Reading a nanobody interface on a YceI-like domain

The most distinctive residue of this site is a lysine on a β-strand of the target. Its long side chain offers both a greasy stem and a positive charge, so a binder can lay aromatic rings against it and also meet it with an acid. The target is a lipid/polyisoprenoid-binding YceI-like domain-containing protein from Bacillales, and the binder is a nanobody. All structures and outcomes here are computed, not measured: calls of stronger or weaker binding express how good an interface is predicted to be, and no experiment stands behind them.

Target sequence: MTSFKLDKVHSGVGFQVKHMMVSKAKGEFKDFDVEIEGDLNHLEGLRVNVKIDTSSIDTNNEDRDAHLRSPDFFDADSFPAIKIQSESIKKLSDEEYEMTANVTIKDVTKKEKFFIEYNGTSKNPMDGSTVTGFDVEGKINREQYGLTWNAALETGGVLVGKDVKLLANFEFIVE
Starting nanobody sequence: EVQLVESGGGVVQPGGSLRLSCVASRIDVSKNWMAWYRQTPGNQRDWLATIFQGDYTAYADSVKGRFTVSRDNAKNTVYLQMNSLRPEDTALYYCRDWDHGYWGQGTLVTVSS

This is the structural model for those sequences.
């Protein structure tokens, strides 16, 4: 069994969504935790749990972030976390895996697929620790979770796409 | 204070069945991920099953098809139905509030002839 300790400094959870169908709006969640159980020698056997603090959303726009935290969207006071638990991991190639996971946003749970690139291991030159990294990509239809901000758009606001591209990277200290 | 109280453990013969209960207080089991784990002496706690919001469930391969997690929201209680028990299922069984990380005290299950 490999022990995985998340390195939040070298990890990130980002997202993109189409804005007006011609550009992309980007954001991130600043606070999250990832637990991995299993062995680096058998990645398909890993069990992955992710908890993302919804109140940590940051799109570099204070008014938008407050709206996204409000009951009109995430309702972060009532639903403080996006929760993800892996169900299965399938090897696609030497460094590429597909994870099927149960994702809960607010009070809705759906199965989603994530593409994972395994970046191997290396030694941290500063302290000699062994580290490993993953890049993760996914696509979620936010409306299936009841995440609709279009109530303001029905009166002439900005149209934002329903598909959210998730882009994350995680680094772990392994023991 | 949040409390999770497991019950229903005991001694059972191989092939037998038990139903474990986890009664929660000061949390709402319908709004949290609730999970079952087990622990044998000298080992880490092993995840067995999770019941998600929306009543979706997931199981470890070692128990899939034999164990069923469910809940009764009116009683604020989570259950683990364990069928076709084997000697290797002997362990201390824990209920966990996954969202907040709270653990129960555990209930002992012994499967022996």
């Amino acid at each position: 069994m490999t022990s995985f300790k998340l390195d939040k400094v070298h990890s990130g959870v980002g997202f993109q969504v189409k804005h007006m169908m011609v550009s992309k709006a980007k954001g991130e969640f600043k606070d999250f935790d990832v637990e991995i159980e299993g062995d680096l020698n058998h990645l398909e056997g890993l069990r992955v749990n992710v908890k993302i603090d919804t109140s940590s959303i940051d799109t570099n726009n204070e008014d938008r972030d407050a709206h996204l935290r409000s009951p009109d969207f995430f309702d972060a006071d009532s639903f403080p976390a996006i929760k993800i638990q892996s169900e299965s991991i399938k090897k696609l190639s030497d460094e590429e895996y597909e994870m099927t996971a149960n994702v809960t946003i607010k009070d809705v749970t759906k199965k989603e697929k994530f593409f994972i690139e395994y970046n191997g291991t290396s030694k941290n030159p500063m302290d000699g620790s062994t580290v490993t990294g993953f890049d993760v990509e996914g696509k979620i239809n936010r409306e299936q979770y009841g995440l609709t901000w279009n109530a303001a758009l029905e009166t002439g606001g900005v149209l934002v796409g329903k598909d959210v591209k998730l882009l994350a990277n995680f680094e772990f200290i392994v023991e | 204070e949040v409390q999770l109280v497991e019950s229903g453990g005991g001694v059972v013969q191989p092939g037998g069945s038990l139903r474990l209960s986890c009664v929660a207080s000061r949390i709402d089991v319908s709004k949290n991920w609730m999970a079952w784990y087990r622990q044998t002496p000298g080992n880490q706690r092993d995840w067995l099953a999770t019941i998600f919001q929306g009543d979706y469930t997931a199981y470890a391969d070692s128990v899939k098809g034999r164990f069923t997690v469910s809940r009764d929201n009116a009683k604020n209680t989570v259950y683990l139905q364990m069928n076709s028990l084997r000697p290797e299922d002997t362990a201390l069984y824990y209920c966990r509030d996954w969202d907040h990380g709270y653990w129960g005290q555990g209930t002992l299950v012994t499967v022996s002839s």

Both chains are numbered sequentially, so the nanobody numbers do not follow an antibody scheme. The lysine is target Lys83. In the starting model, four binder residues gather on it: Trp33 in CDR1, Gln53 in CDR2, and Trp98 and Asp99 in CDR3. Asp99 forms a salt bridge with it. Around the lysine lie mostly polar strand residues, including target Asn49, Gln85, Asn102 and Thr104, with acidic Glu35, Glu37 and Glu87 further out. CDR2 covers much of this polar surface, and framework Trp47 rests on target Arg47.

The first variant carries Trp98Tyr, in CDR3. Its predicted affinity is lower, so the starting design remains the running best. Trp98 hydrogen-bonds to target Asn49 and lies against Asn49, Lys51 and Lys83. The variant has no reliable modelled pose, so its new contacts cannot be read. Tyrosine is also aromatic and polar, but smaller, and a likely reason for the loss is that it covers less of this patch.

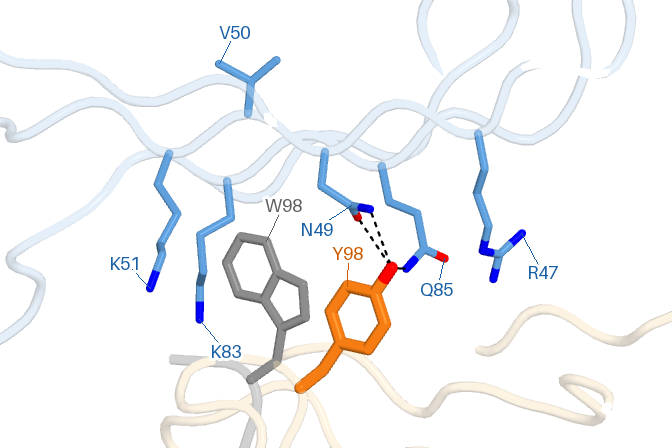
Trp98Tyr, with the old side chain in gray, the new one in orange and target residues, including Asn49, Lys51 and Lys83, in blue. Each close-up shows one of several predicted models, with close polar atoms joined by dashes; the text counts only contacts that most of the models share.

Also in CDR3, the mutation Arg96Met gives a variant that is expected to be a weaker binder, and it is set aside. Arg96 only grazes target Glu35 in the starting model, and the variant's own pose is too uncertain to interpret. Methionine removes a positive charge near an acid, which may matter, but so slight a contact does not really explain the result.

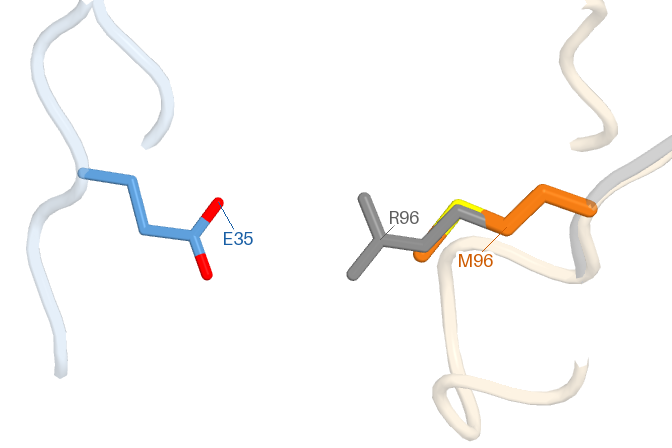
Arg96Met laid onto the earlier design's pose, near target Glu35.

Two neighboring CDR2 mutations come together in the next variant, Phe52Tyr and Gln53Asn. Together they are predicted to stabilize the complex by a large margin, and this variant becomes the running best. Phe52 packs against target Gln85, Asn102 and Thr109. Tyr52 still packs on Asn102 and Thr109, and now hydrogen-bonds to Gln85 and Asn102. Gln53 had bonded to Lys83 and to the backbone of Lys106, with its own backbone bonded to Thr109; Asn53 keeps only packing on Thr104. The added hydroxyl of tyrosine plausibly suits these polar neighbors, but the pair was modelled as a unit, so the gain cannot be assigned to either mutation.

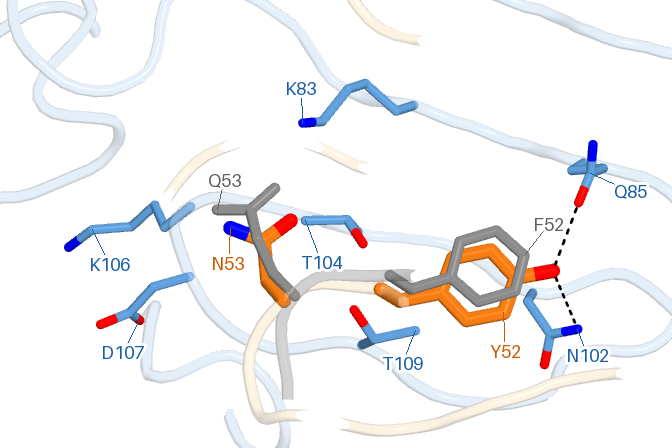
Phe52Tyr and Gln53Asn, with target residues including Gln85, Asn102, Thr104 and Thr109.

Asn53Ser in CDR2 and Asp99Glu in CDR3 are combined next. The variant is expected to be a much weaker binder, and the running best stays in place. There, Asn53 packs on target Thr104, while Asp99 holds Lys83 by a salt bridge and bonds to Lys51 through its backbone. No trustworthy pose exists for the variant. Glutamate keeps the negative charge but is longer, so it may not fit the same space. Serine could equally be at fault, and nothing here separates the two.

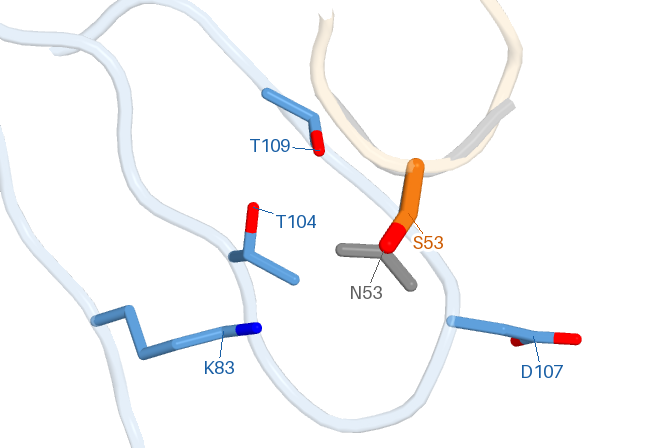
Asn53Ser, near target Lys83, Thr104, Asp107 and Thr109.

Ala58Gly, toward the end of CDR2, is a small change: one methyl group is removed. Predicted affinity is higher, and the variant becomes the running best. Both alanine and glycine only brush target Glu87 and Asn102, so the direct contacts hardly differ. What changes is nearby: Asn53 gains a hydrogen bond to Asp107, and the backbone of Tyr59 gains one to Glu87. The smaller residue may let this stretch settle closer to the target.

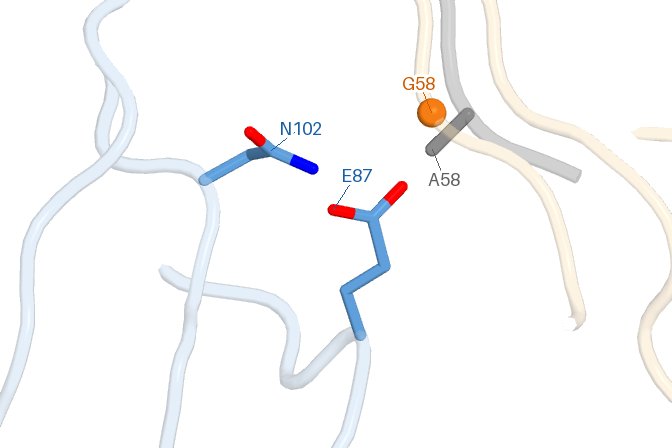
Ala58Gly, beside target Glu87 and Asn102.

The next variant pairs Tyr52Leu with Tyr59Gly, both in CDR2. It is predicted to destabilize the complex severely and is not carried forward. In the running best, Tyr52 hydrogen-bonds to target Gln85 and Asn102 and packs on Asn102 and Thr109, while Tyr59 bonds to Glu87 through its backbone. The variant's contacts cannot be modelled with confidence. Leucine has neither a ring nor a polar group to offer these partners, which probably hurts, though the loss of the Tyr59 side chain may contribute just as much.

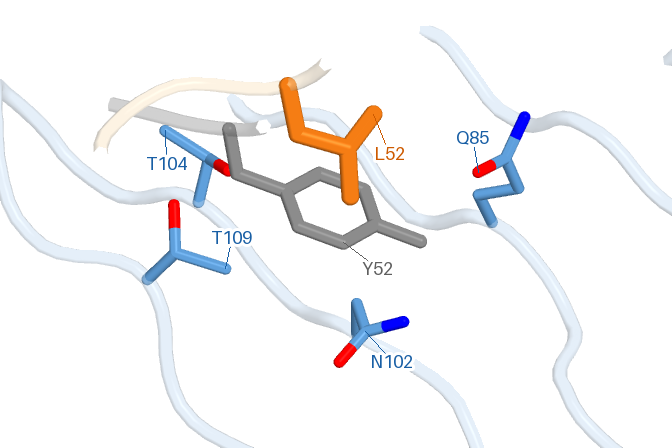
Tyr52Leu, near target Gln85, Asn102, Thr104 and Thr109.

Gly54Asn in CDR2 and Asp99Asn in CDR3 are tried together. Predicted affinity is far lower, and the running best is unchanged. Gly54 lightly touches target Asp107; Asp99 makes the salt bridge with Lys83 and the backbone bond to Lys51. Again the variant gives no dependable pose. Asparagine is close to aspartate in size but uncharged, so it cannot keep the salt bridge, a plausible cause of the drop. The added side chain at position 54 remains a second suspect.

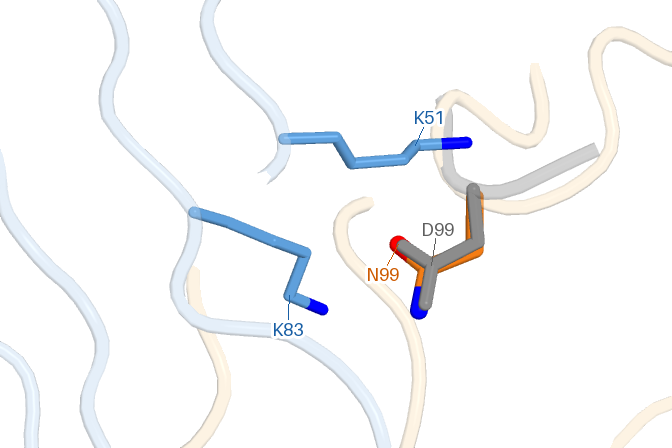
Asp99Asn, facing target Lys51 and Lys83.

In CDR1, the mutation is Trp33Ile. The variant is expected to bind far more weakly, and it is dropped. Trp33 spreads over target Lys83, Ile84, Gln85 and Thr104 and hydrogen-bonds to Thr104; Ile33 reaches only Lys83. Elsewhere, Thr50 loses its bond to Gln85 and Trp47 its packing there. Tyr56 gains bonds to Asn102 and Lys111, and Arg96 a salt bridge with Glu35, yet these do not compensate. Isoleucine is probably too small to cover the surface that tryptophan covers.

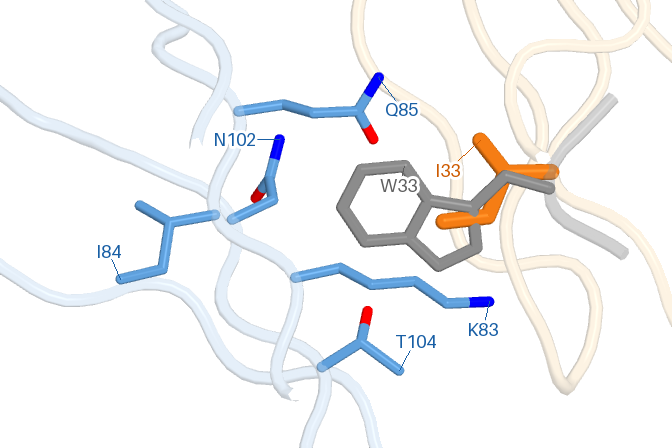
Trp33Ile, with target Lys83, Ile84, Gln85, Asn102 and Thr104.

Position 98 in CDR3 returns with Trp98Phe. This variant too has lower predicted affinity, and the running best stands. Phe98 keeps its packing on target Asn49 but loses the hydrogen bond to it, along with the packing on Lys51 and Lys83. Two gains appear elsewhere, a Trp47 bond to Gln85 and an Arg96 salt bridge with Glu35, while Asn53 loses its bond to Asp107. Phenylalanine has a smaller ring system and no polar group on it, which fits the shrunken contact.

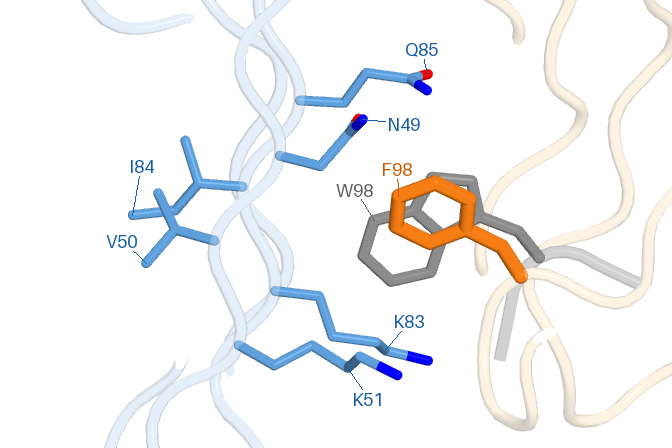
Trp98Phe, with target residues including Asn49, Lys51 and Lys83.

At position 53 in CDR2, the mutation Asn53Thr is modelled alone. It is predicted to stabilize the complex, and the variant becomes the running best. Asn53 by now bonds to target Lys83 and Asp107, packs on Thr104 and Asp107, and bonds to Thr109 through its backbone. Thr53 gives up the bonds to Lys83 and Asp107 but keeps the rest. In the framework, Lys64 gains a salt bridge with Glu87. That may help, but the contacts at position 53 itself do not explain the improvement.

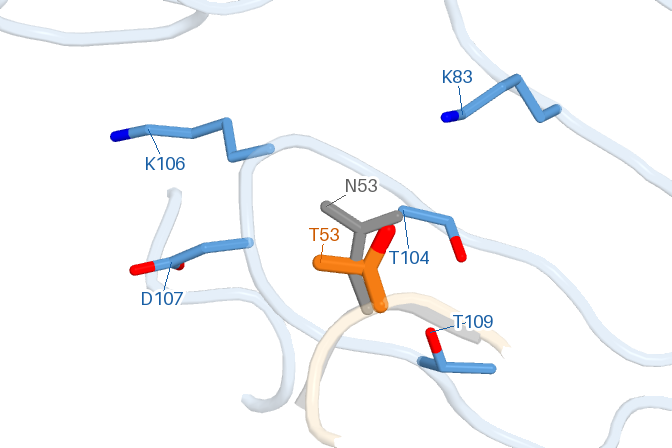
Asn53Thr, with target Lys83, Thr104, Lys106, Asp107 and Thr109.

Gly58Tyr puts a large side chain at the CDR2 position where glycine now sits. The variant is expected to be a far weaker binder, and it goes no further. On its own, Tyr58 looks productive: it packs on target Glu87 and its side chain bonds to that residue's backbone. Lys31 and Tyr56 also gain bonds, to Lys83 and Glu87. But Trp47 loses its packing on Gln85 and Glu87, and Thr53 its packing on Thr104. The likely reason is size, with the new ring crowding out contacts already there.

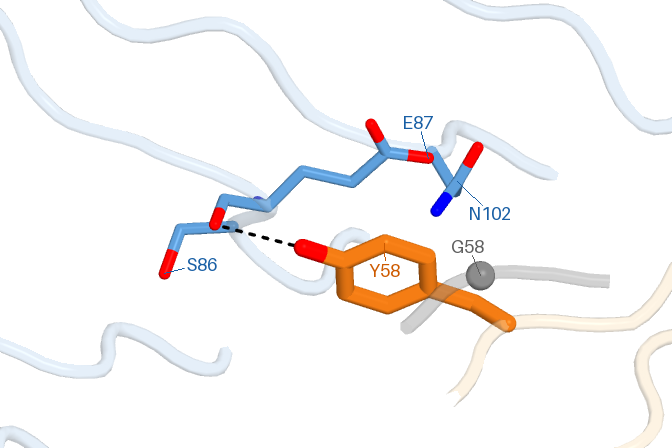
Gly58Tyr, beside target Ser86, Glu87 and Asn102.

Tyr52Phe and Gly58Ala, both in CDR2, form the next variant. Predicted affinity falls steeply, and the running best is kept. Phe52 still packs on target Gln85, Asn102 and Thr109 but loses the hydrogen bonds to Gln85 and Asn102. Ala58 makes only faint contact, with Gln85 and Asn102. Trp47 no longer packs on Gln85 or Glu87, nor Gln44 on Met1. Losing the tyrosine hydroxyl would account for the missing bonds, but the two mutations share responsibility for the overall result.

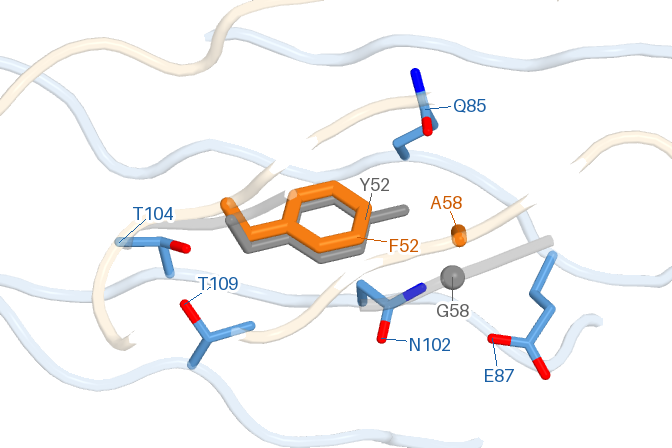
Tyr52Phe and Gly58Ala, with target Gln85, Glu87, Asn102, Thr104 and Thr109.

Trp33Glu places an acid in CDR1. It is predicted to destabilize the complex strongly, so the running best holds. Glutamate might seem suited to a site with a prominent lysine, but Trp33 also covers Ile84, Gln85 and Thr104 on the target. The variant has no pose firm enough to show whether a salt bridge forms. A charged, ringless side chain is likely a poor substitute for that broad aromatic cover.

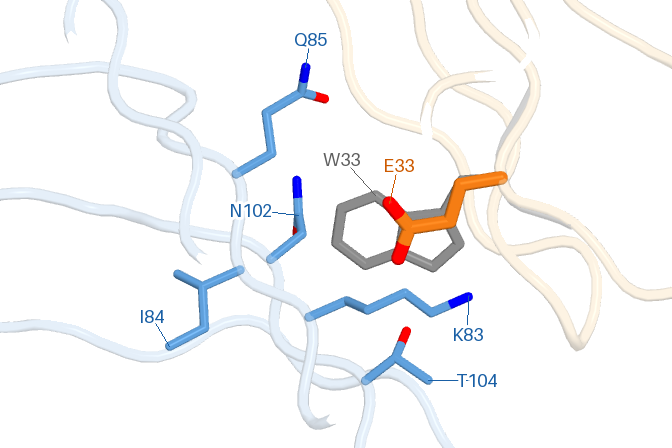
Trp33Glu laid onto the earlier design's pose, near target Lys83, Ile84, Gln85, Asn102 and Thr104.

With Trp33Val, the same CDR1 position receives a small greasy side chain. Expected binding is much weaker, and the mutation is not kept. The tryptophan's packing and its hydrogen bond to target Thr104 are what is at stake; the variant's replacement contacts are not reliably modelled. Valine is nonpolar but far smaller, so it probably leaves much of this surface uncovered.

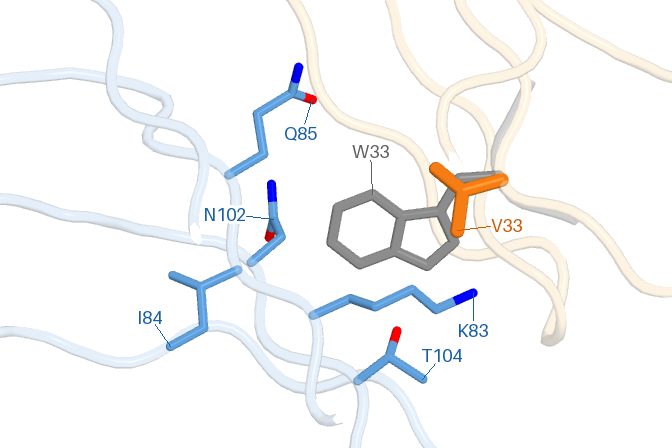
Trp33Val laid onto the earlier design's pose, near target Lys83, Ile84, Gln85, Asn102 and Thr104.

Tyr56Arg, in CDR2, swaps a ring for a positive charge. The variant has far lower predicted affinity and is discarded. Tyr56 packs on target Asn102, Thr109 and Lys111. Arg56 instead forms salt bridges with Glu35 and Glu37, and the whole binder shifts on the target. Trp33 then loses its packing on Ile84 and Gln85 and its bond to Thr104. Attraction between opposite charges plausibly favors the shifted arrangement, at the expense of the aromatic contacts.

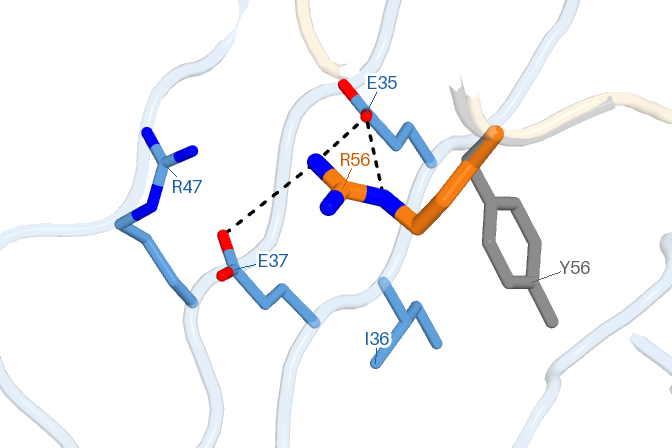
Tyr56Arg in its new pose with the old binder laid onto it, near target Glu35, Ile36, Glu37 and Arg47.

Trp33His keeps an aromatic ring in CDR1, but a small, polar one. The variant is expected to be a much weaker binder, and the running best is unchanged. Its pose is not dependable, so the fate of the contacts with target Lys83, Ile84, Gln85 and Thr104 is unknown. Histidine can hydrogen-bond, yet its ring is much smaller than tryptophan's, which may be why it falls short.

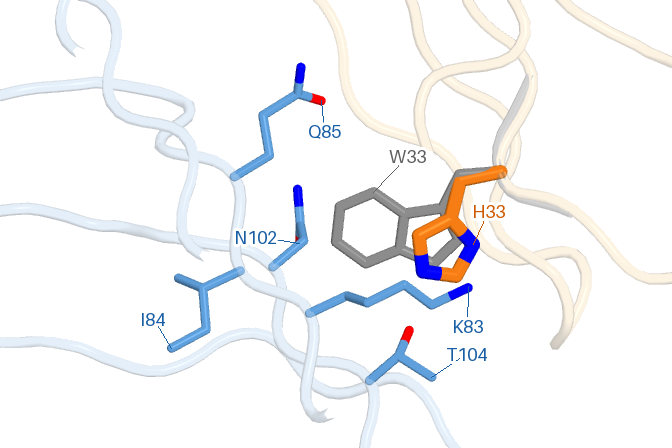
Trp33His laid onto the earlier design's pose, near target Lys83, Ile84, Gln85, Asn102 and Thr104.

The overall best is therefore the variant that brought in Asn53Thr. Relative to the starting nanobody it carries Phe52Tyr, Gln53Thr and Ala58Gly, and its predicted affinity is far higher.

Final nanobody sequence: EVQLVESGGGVVQPGGSLRLSCVASRIDVSKNWMAWYRQTPGNQRDWLATIYTGDYTGYADSVKGRFTVSRDNAKNTVYLQMNSLRPEDTALYYCRDWDHGYWGQGTLVTVSS

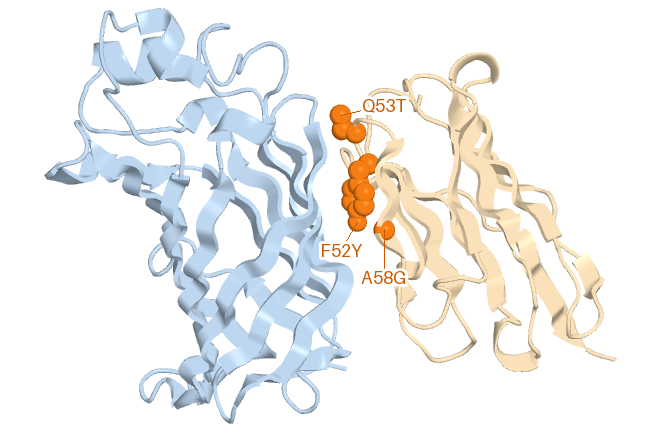
The whole final complex, with the target in pale blue, the binder in pale orange and the side chains that differ from the start as orange spheres.

What does this target want from a binder? The predictions favor broad aromatic cover around target Lys83. Binder position 33 calls for tryptophan: isoleucine, valine, glutamate and histidine each cost a great deal. Position 98 also favors tryptophan, since tyrosine and phenylalanine both do worse, though less dramatically. Beside them, aspartate at position 99 pairs with Lys83. Glutamate and asparagine there appear only in poor variants that carry a second mutation, so keeping aspartate is sensible but not proven by isolation.

Over the polar patch of Gln85, Asn102 and Thr109, position 52 seems to want a ring that can also hydrogen-bond. Tyrosine fits, although every test there was paired with another change. Position 53 favors threonine over asparagine, for reasons the contacts leave open. Position 58 favors glycine: alanine is less favorable and tyrosine much worse. Position 56 is better as tyrosine than as arginine, and position 96 better as arginine than as methionine.

The predictions advise against shrinking the tryptophans, crowding position 58, or adding a charge that draws the binder toward Glu35 and Glu37. They also show that a new hydrogen bond or salt bridge is no guarantee of improvement: several variants gain one and still rank lower, because contacts elsewhere are lost.